This chapter section follows a nanobody, a single-domain antibody, as its sequence is altered step by step against a four-helix bundle protein from the Patescibacteria group. Structures and outcomes alike are computed; nothing here has been measured in a laboratory.

Target sequence: MGGYYKFEKLETWKRAREFLKVVYIISKDFPDDERFGLTSQMRRATLSIVLNIAEGSQRNSDKDFVRFLQISYGSLLEVVSCCYTAKDLGYLSEERFSFIYNKSHIVAKKINSLKKTLTK

Starting nanobody sequence: QVQLVESGGGLVQAGGSLRLSCAASGSISSNNYMGWYRQAPGKQRELVAAISSKGVTIYADSVKGRFTISRDNAKNTVYLQMNSLKPGDTAVYYCNLEDNSGGDFDDYWGQGTQVTVSS

Backbone model:
């Protein structure tokens, strides 16, 4: 019975969750040497996007919510930077990089759109 | 404006096969990804497979070796051949198109087609 918590209804949170699963699929093909390096870094950053949206949604003010959305956006930038690093190191082909990059842009747009509705 | 129409879902016994199709219509750039996501009751929507306009594929681990994604660029149609189906594959399967027209990226979703795998 989902839908009890406010964040469960947020499109931004839902798209971030989908993105997290995409990151896990793509990063699973990274070399085992990176399990506690780039792979761990990238996955932690992606999880941070999801968690900060959820936490911000329960804050008492829209300004606090916006602050958490800014943290989520920073974590998204960290993920994108990890994707560039993975491509530079030969872990991601151009096509696989393009796929995850495009998915990240969708999440960025959702975060920014939500921020706009909270600010005037 | 892009529209996606899925077909090929249904009820099938475990071990069986189904082939899903999704036809895209509208203004679609030459550089895009088409793919399939699925959502089971009470679960989040998850990627099943995606394929670029150049034929590069991505598969979720849970379907590798059993599912094959392909596309016909002339028809703007993506296919998912699903073999060795398991009850855990039961879900609504959604077609997805990622397209970057004019530099503003977004994606498009079909209405979904039900796949039910009985034991």
């Amino acid at each position: 019975m989902g839908g009890y918590y406010k964040f469960e209804k947020l499109e931004t949170w839902k798209r971030a969750r989908e993105f997290l699963k995409v990151v896990y699929i793509i990063s699973k093909d990274f070399p085992d040497d990176e399990r506690f390096g780039l792979t761990s870094q990238m996955r932690r950053a992606t999880l941070s996007i999801v968690l900060n949206i959820a936490e911000g949604s329960q804050r008492n003010s829209d300004k606090d919510f916006v602050r958490f959305l800014q943290i989520s956006y920073g974590s998204l930038l960290e993920v994108v930077s990890c994707c560039y690093t993975a491509k530079d190191l030969g872990y991601l082909s151009e096509e696989r990089f393009s796929f995850i990059y495009n998915k990240s842009h969708i999440v960025a747009k959702k975060i920014n759109s939500l921020k706009k509705t909270l600010t005037k | 404006q892009v529209q996606l129409v899925e077909s090929g879902g249904g009820l099938v016994q475990a071990g069986g096969s189904l082939r899903l199709s999704c036809a895209a219509s509208g203004s679609i750039s030459s550089n895009n990804y088409m793919g399939w996501y699925r959502q089971a009751p009470g679960k989040q929507r998850e990627l099943v497979a995606a394929i670029s306009s150049k034929g590069v594929t991505i598969y979720a681990d849970s379907v590798k070796g059993r599912f094959t994604i392909s596309r016909d660029n002339a028809k703007n149609t993506v296919y998912l051949q699903m073999n060795s189906l398991k009850p855990g594959d039961t879900a609504v399967y959604y077609c997805n198109l990622e397209d970057n027209s004019g530099g503003d990226f977004d994606d498009y979703w079909g209405q979904g087609t039900q796949v039910t795998v009985s034991s």

Residues are numbered sequentially along each chain as shown. In the starting model, the nanobody lies across helical surfaces of the target that mix greasy patches with many charges. In CDR1, the side chain of Tyr33 hydrogen-bonds to the backbone of the target's Glu95, and its ring rests against the target's Phe99. In CDR2, Ser52 and Lys54 also engage Glu95, Val56 lies against it, and Ile58 contacts the target's Ile26 and Phe99. CDR3 is rich in acids: Glu98, Asp104 and Asp107 form salt bridges with the target's Lys103, Lys109 and Arg15, while Phe105 sits among Asn102, His105 and Ile106 of the target. Framework residues contribute too, among them Tyr37, which hydrogen-bonds to Lys103, and Arg45, which pairs with Glu18.

Each variant below is built from the current lead, the best design so far, and compared with it. A variant that does better becomes the new lead; otherwise the lead stands.

## Variant 1: positions 33 and 52

The replacements are p.Tyr33Phe in CDR1 and p.Ser52Thr in CDR2. The old Tyr33 hydrogen-bonds to the backbone of the target's Glu95 and leans on Phe99; the old Ser52 hydrogen-bonds to Glu95. Computed binding goes up, and the double variant becomes the current lead. Phe33 gives up the hydrogen bond but now contacts the target's Ser98, Phe99 and Asn102, while Thr52 keeps its bond to Glu95 and adds contact with it. The likely gain is more nonpolar contact, though the two replacements are not separated.

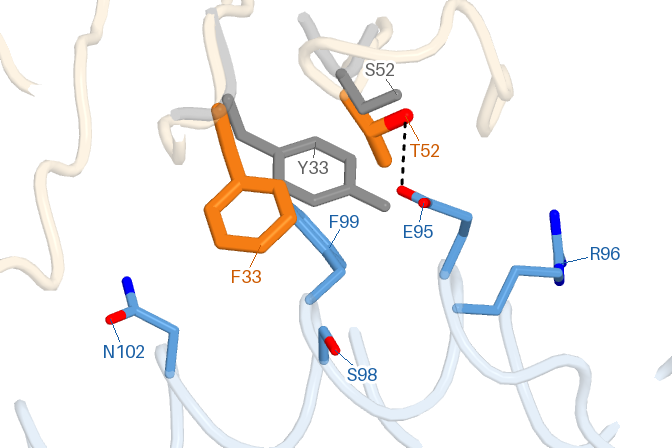
Close-up of p.Tyr33Phe and p.Ser52Thr near the target's Glu95, Ser98, Phe99 and Asn102, with the old side chains in gray, the new ones in orange and the target's residues in blue. Here and below, any dashes link polar atoms that lie close in one sampled model; some don't hold up in repeat predictions, and the text doesn't count them.

## Variant 2: position 58

Here p.Ile58Leu exchanges one greasy CDR2 side chain for another of the same size but different branching. In the current lead, Ile58 lies against the target's Ile26, Arg96 and Phe99. The replacement comes out behind in the prediction, and the lead stands. Leu58 reaches the target's Ile25, Ile26 and Phe99 but leaves Arg96, and the nanobody's Leu47 loses its contact with Phe99. Since hydrophobicity hardly changes, the difference probably lies in how the new shape fits its neighbors.

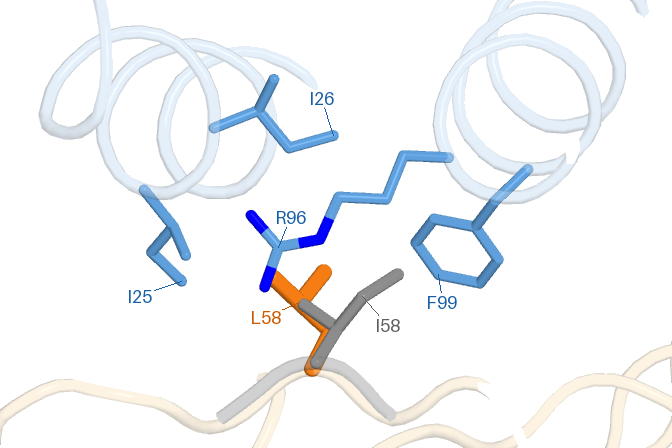
Close-up of p.Ile58Leu beside the target's Ile25, Ile26, Arg96 and Phe99.

## Variant 3: positions 58 and 104

The same p.Ile58Leu is now joined by p.Asp104Gly in CDR3. Ile58 has the contacts just described, and Asp104 forms a salt bridge with the target's Lys109. The pair is strongly disfavored by the calculation, so the lead does not change. The model offers no reliable placement for this variant, and new contacts cannot be read from it. Glycine cannot supply the lost negative charge, but whether that explains the size of the drop is left open here.

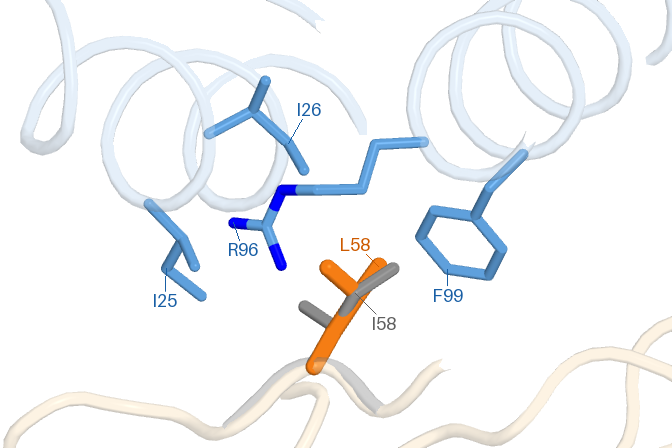
Close-up of p.Ile58Leu, with the variant laid onto the earlier design's pose, near the target's Ile25, Ile26, Arg96 and Phe99.

## Variant 4: positions 59, 104 and 106

Three replacements come together: p.Tyr59Arg at the end of CDR2, and p.Asp104Pro and p.Asp106Ser in CDR3. Tyr59 only grazes the target's Ile25, whereas Asp104 and Asp106 both form salt bridges with Lys109. Computed binding goes down by a large margin, and the lead is kept. Arg59 still does no more than graze Ile25, and neither Pro104 nor Ser106 holds a lasting contact. Phe105 also loses its backbone hydrogen bond to Lys109, and Asp107 its salt bridge with Arg15. Removing two acids that face a lysine is a plausible cause, but the three changes cannot be told apart.

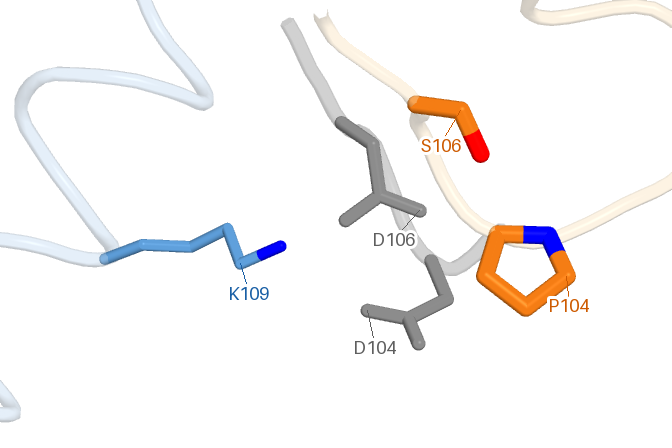
Close-up of p.Asp104Pro and p.Asp106Ser near the target's Lys109.

## Variant 5: position 104

This variant tests p.Asp104Gly alone, again removing the CDR3 acid that pairs with the target's Lys109. The prediction hardly moves, and the current lead remains in place. Gly104 makes no steady contact with the target, yet no other listed contact is lost. Asp106 still forms its salt bridge with Lys109, which may be why one missing charge is tolerated.

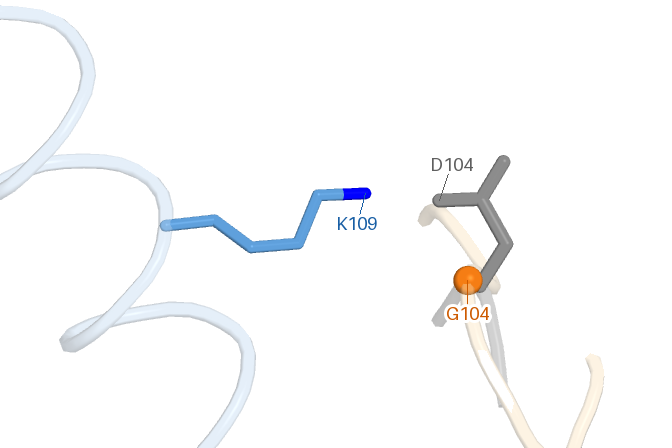
Close-up of p.Asp104Gly near the target's Lys109.

## Variant 6: positions 57 and 96

The replacements are p.Thr57Ile in CDR2 and p.Asn96Gln at the start of CDR3. Thr57 uses its backbone to hydrogen-bond to the target's Arg96; Asn96 makes only marginal contact with Lys103. The pair comes out behind in the prediction and is not carried forward. Ile57 is left at the fringe of Arg96 without the backbone bond, and Gln96 is as marginal as the residue it replaces. Nearby, Leu47 loses Phe99, Ile58 loses Arg96, and Glu98 loses a hydrogen bond to the target's Asn102. The bulkier isoleucine may disturb its neighbors, but the glutamine could share the blame.

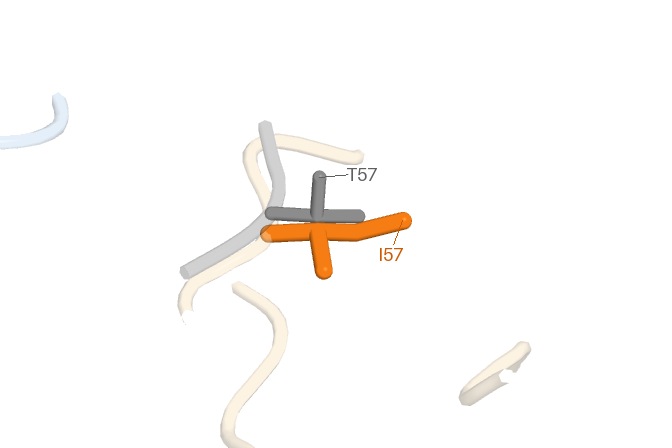
Close-up of p.Thr57Ile, where no target residue lies close enough to be drawn.

## Variant 7: position 101

In the middle of CDR3, p.Ser101Gly removes a small polar side chain that has no steady contact with the target. The calculation sees practically no difference, and the lead stays as it is. Gly101 is equally detached. Around it, Asn100 gains contact with the target's Asn102, while Asp104 loses its salt bridge with Lys109. A residue that does not meet the target probably has little to lose by becoming smaller.

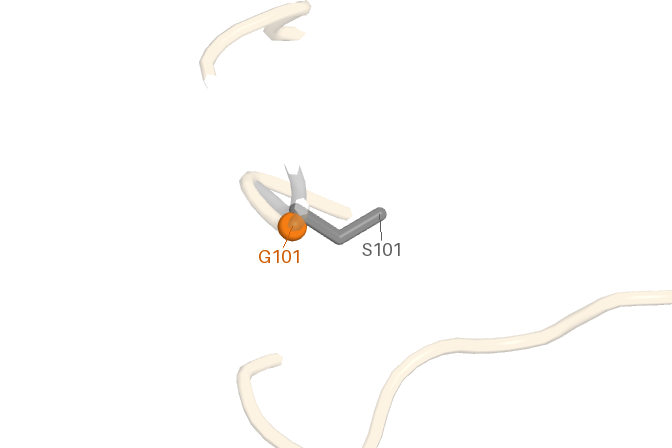
Close-up of p.Ser101Gly, where no target residue lies close enough to be drawn.

## Variant 8: position 56

The replacement p.Val56Ala trims a CDR2 side chain that rests against the target's Glu95. Computed binding goes down, so Val56 is retained. Ala56 still meets Glu95, but with a smaller surface, and Glu98 loses its hydrogen bond to the target's Asn102. The lost bulk is the simplest explanation.

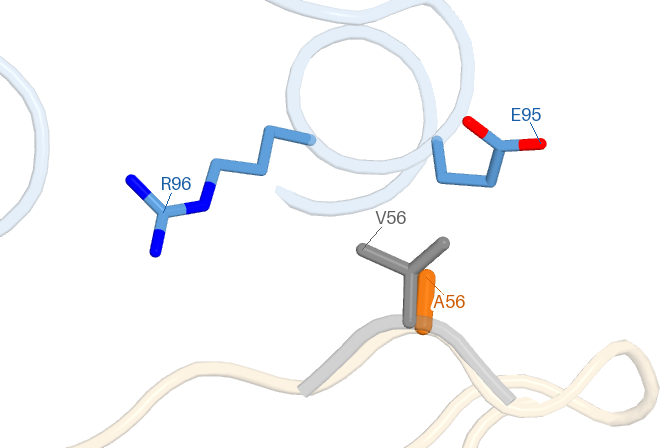
Close-up of p.Val56Ala near the target's Glu95 and Arg96.

## Variant 9: position 56 again

From the same lead, p.Val56Thr keeps roughly the size of valine but puts a hydroxyl in place of a methyl group. As before, the old Val56 lies against the target's Glu95. This replacement is favored by the calculation and becomes the current lead. Thr56 keeps the contact with Glu95, and Phe105 gains one with Ile106. Glu98 again loses its hydrogen bond to Asn102, as it did with alanine, so that loss does not track the result. A side chain that preserves bulk while adding polarity probably suits a charged neighbor better.

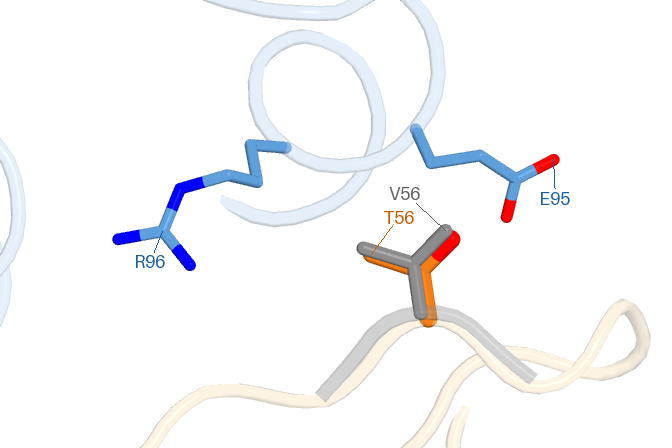
Close-up of p.Val56Thr near the target's Glu95 and Arg96.

## Variant 10: positions 57, 58 and 105

Three replacements are made at once: p.Thr57Ala and p.Ile58Leu in CDR2, and p.Phe105Val in CDR3. Thr57 offers a backbone hydrogen bond to the target's Arg96, and Ile58 touches Ile26, Arg96 and Phe99. Phe105 lies among Asn102, His105 and Ile106 and hydrogen-bonds to Lys109 through its backbone. The triple variant comes out ahead in the prediction and becomes the current lead.

The nanobody shifts on the target. Leu58 now touches Val22, Ile25, Ile26 and Phe99, while Ala57 and Val105 have only marginal contacts. Phe33 reaches Lys103, Tyr37 gains a hydrogen bond to Arg15, and Arg45 a salt bridge with Glu11. The wider greasy contact at Leu58 may help in this new pose, although the same leucine was unfavorable alone in an earlier lead. No single replacement can be credited.

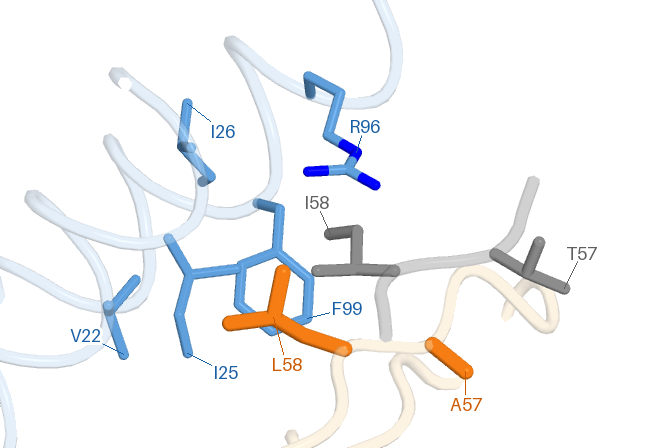
Close-up of p.Thr57Ala and p.Ile58Leu near the target's Val22, Ile25, Ile26, Arg96 and Phe99.

## Variant 11: positions 31, 106 and 107

This variant combines p.Asn31Ser in CDR1 with p.Asp106Lys and p.Asp107Leu in CDR3. Asn31 and Asp106 lie at the margins of the target's Asn102 and Lys109. Asp107 is far more engaged: it forms salt bridges with Arg15 and Lys110 and touches Ile106, despite having the like-charged Glu11 nearby. The combination falls far behind in the prediction, and the lead stands. No trustworthy pose emerges, so the new contacts remain unknown. Exchanging two acids for a lysine and a leucine beside basic residues probably removes attraction, but the shares are not separable.

## Variant 12: positions 33, 59 and 107

The replacements are p.Phe33Gln, p.Tyr59Val and p.Asp107Met. Phe33 rests against the target's Phe99, Asn102 and Lys103; Tyr59 is at the edge of Ile25; Asp107 holds Arg15 and Lys110. Computed binding goes down sharply, leaving the lead unchanged. Again the model is too uncertain to show what the new residues touch. The variant gives up both an aromatic ring and a negative charge at well-used positions, and either loss could matter.

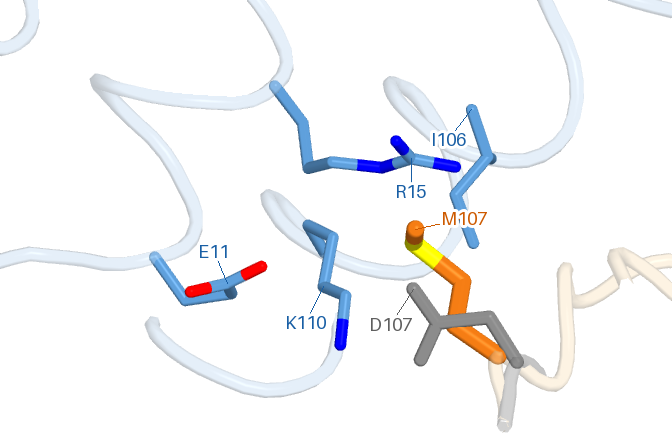
Close-up of p.Asp107Met, with the variant laid onto the earlier design's pose, near the target's Glu11, Arg15, Ile106 and Lys110.

## Variant 13: position 56 in the shifted pose

Now p.Thr56Val restores the starting residue within the newer lead. Thr56 has only slight contact with the target's Glu95 and Phe99. The replacement is heavily disfavored by the calculation, and threonine stays. Val56 actually gains firmer contact with Glu95, so local contact does not explain the result. Elsewhere, however, Tyr37 loses its hydrogen bonds to Arg15 and Lys103 and its contact with Glu18, and Lys64 comes near the like-charged Arg96. The loss of those polar contacts is the likelier reason.

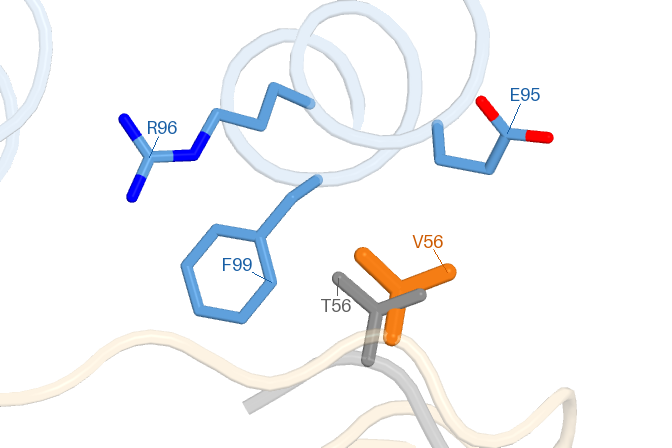
Close-up of p.Thr56Val near the target's Glu95, Arg96 and Phe99.

## Variant 14: positions 56 and 106

Here p.Thr56Ile is paired with p.Asp106Asn. Thr56 touches Glu95 and Phe99 lightly, and Asp106 is just as peripheral to the target's Lys109. The pair lands far behind in the prediction and is dropped. Ile56 makes fuller contact with Glu95 and Phe99, whereas Asn106 has no steady partner. Tyr37 once more loses its hydrogen bonds to Arg15 and Lys103, and Gln44 loses Arg17. Added greasy contact at position 56 apparently does not offset the polar losses, though the role of Asn106 is unresolved.

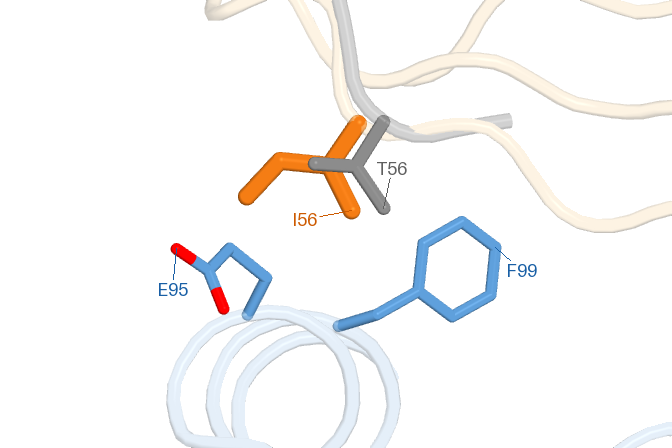
Close-up of p.Thr56Ile near the target's Glu95 and Phe99.

## Variant 15: positions 31, 105 and 106

The three replacements are p.Asn31Thr, p.Val105Glu and p.Asp106Phe. All the old residues are peripheral, Asn31 to the target's Asn102 and the other two to Lys109. A large drop in computed binding follows, and the lead is kept. Glu105 remains marginal to Lys109, while Thr31 and Phe106 find no lasting contact. Phe33 leaves Lys103 for Ser98, and Tyr37 loses its bond to Arg15 and its contact with Glu18. A large aromatic side chain without a greasy partner is a plausible burden at position 106, but it was not tested alone.

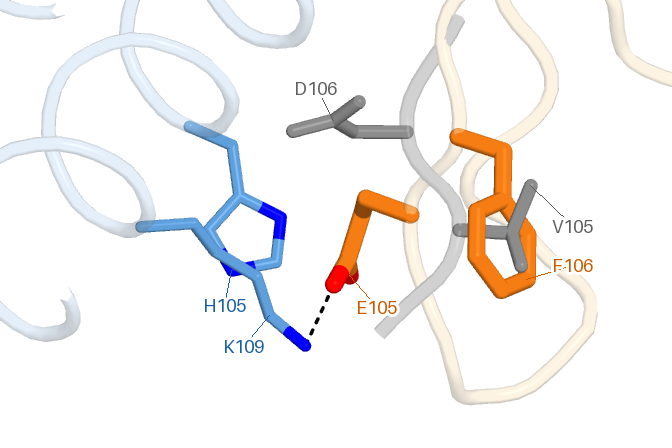
Close-up of p.Val105Glu and p.Asp106Phe, with the old binder laid onto the new pose, near the target's His105 and Lys109.

## Variant 16: positions 31, 33 and 102

This variant carries p.Asn31His, p.Phe33Asp and p.Gly102Lys. Asn31 skirts the target's Asn102, Phe33 contacts Phe99, Asn102 and Lys103, and Gly102 has no steady contact. The set is disfavored by the calculation, and the lead remains. His31 hydrogen-bonds to Ser98, and Asp33 to Asn102 while still touching Phe99; Lys102 stays unattached. Tyr37 loses its bond to Arg15, and Leu58 its contact with Val22. The new polar bonds probably do not make up for the missing aromatic ring, with the usual caution about combined changes.

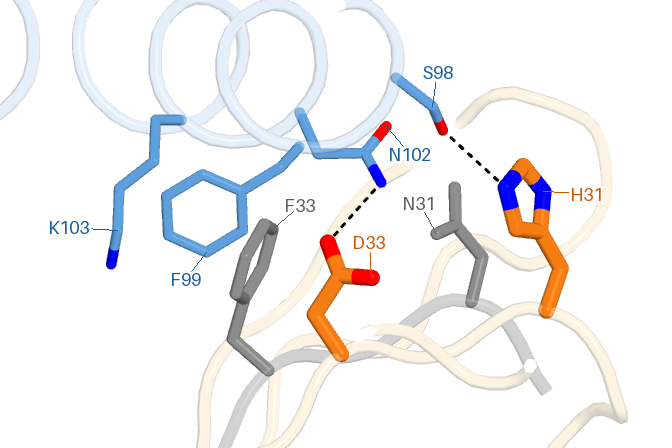
Close-up of p.Asn31His and p.Phe33Asp near the target's Ser98, Phe99, Asn102 and Lys103.

## Variant 17: positions 57 and 107

The replacements are p.Ala57Thr, which restores the starting residue, and p.Asp107Gln. Ala57 is at the edge of the target's Phe99, while Asp107 forms salt bridges with Arg15 and Lys110. In the prediction this pair is far behind, so both old residues are retained. The pose cannot be trusted, and no new contacts are assigned. Glutamine is close to aspartate in polarity but has no charge to pair with the two basic residues, which may account for much of the loss.

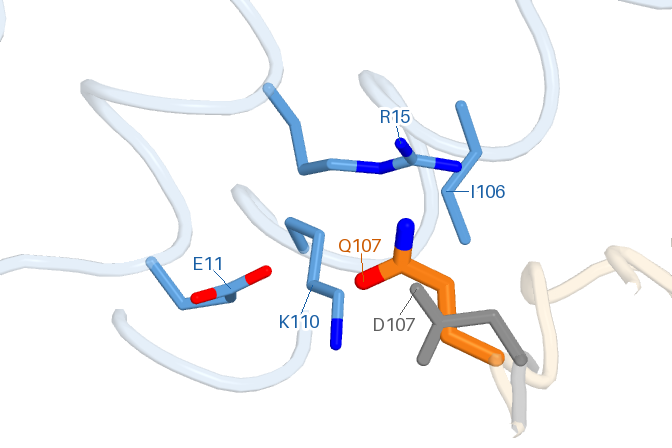
Close-up of p.Asp107Gln, with the variant laid onto the earlier design's pose, near the target's Glu11, Arg15, Ile106 and Lys110.

## Variant 18: positions 100 and 103

Two CDR3 replacements are combined, p.Asn100Thr and p.Gly103Ser. Asn100 hydrogen-bonds to the target's His105, and Gly103 is marginal to Lys109. Computed binding goes down by a wide margin; the lead stands. The nanobody shifts, and Thr100 now touches Ile106 and hydrogen-bonds to Lys109 through its backbone, while Ser103 remains marginal. Lys64 gains a salt bridge with Asp29, but Tyr37 loses Arg15, Glu18 and Lys103 altogether. Those lost contacts are a likely part of the cost.

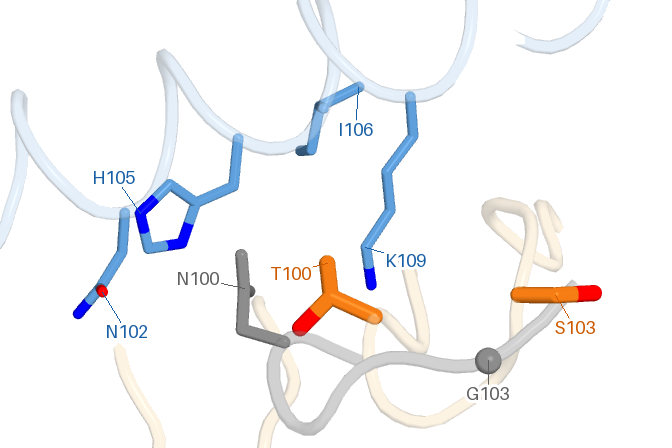
Close-up of p.Asn100Thr and p.Gly103Ser near the target's Asn102, His105, Ile106 and Lys109.

## Variant 19: positions 59 and 96

Finally, p.Tyr59Val is combined with p.Asn96Tyr. The old residues have only slight contact with the target, Tyr59 with Ile25 and Asn96 with Arg15. The pair is strongly disfavored by the calculation and is not adopted. With no dependable pose, the contacts offer no explanation. A bulky tyrosine at position 96 may crowd its surroundings, but the valine is an equally open possibility.

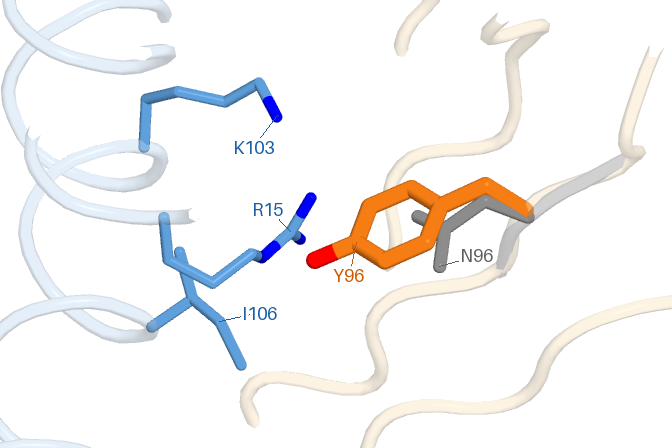
Close-up of p.Asn96Tyr, with the variant laid onto the earlier design's pose, near the target's Arg15, Lys103 and Ile106.

## The final design

The best design is therefore the lead set by variant 10. It differs from the start by p.Tyr33Phe, p.Ser52Thr, p.Val56Thr, p.Thr57Ala, p.Ile58Leu and p.Phe105Val, and it comes out far ahead of the start in the prediction, with a confidently modelled interface.

Final nanobody sequence: QVQLVESGGGLVQAGGSLRLSCAASGSISSNNFMGWYRQAPGKQRELVAAITSKGTALYADSVKGRFTISRDNAKNTVYLQMNSLKPGDTAVYYCNLEDNSGGDVDDYWGQGTQVTVSS

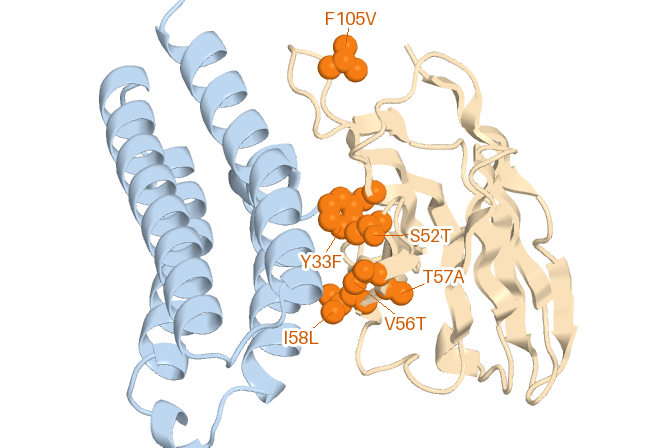
The whole final complex, with the target in pale blue, the nanobody in pale orange and the side chains that differ from the start as orange spheres.

## What this target wants from a binder

The predictions favor a binder that joins a greasy center to well-placed charges. Leu58 covers the target's Val22, Ile25, Ile26 and Phe99, and Phe33 adds an aromatic ring against Phe99. Leucine at 58 depends on context: it was unfavorable alone in an earlier lead and appears in the best design only alongside other changes. At position 33, the variants with glutamine or aspartate both fell behind, though never as single changes.

Around that center, the target's Arg15, Lys103 and Lys110 call for acids. Asp107 and Glu98 supply them in the final model. All three variants that neutralized Asp107 did far worse, each with other replacements present, so keeping this acid is sensible but not proven. Glu98 was never varied. Tyr37 deserves protection as well: its hydrogen bond to Arg15 disappeared in several losing variants, although Tyr37 itself was never replaced.

Position 56 gives the clearest lesson, because single changes isolate it. Threonine beat valine in two different leads, and alanine was worse than valine. A medium-sized, polar side chain is favored there, even when a greasier one makes more contact.

The middle of CDR3 is more forgiving in places. Glycine at 101 or at 104 changed little, but both were tested in an early lead, before the nanobody shifted. What the predictions advise against is stripping several acids near Lys109 at once, or placing bulky side chains at marginal positions such as 96 and 106, where the evidence comes only from combined changes.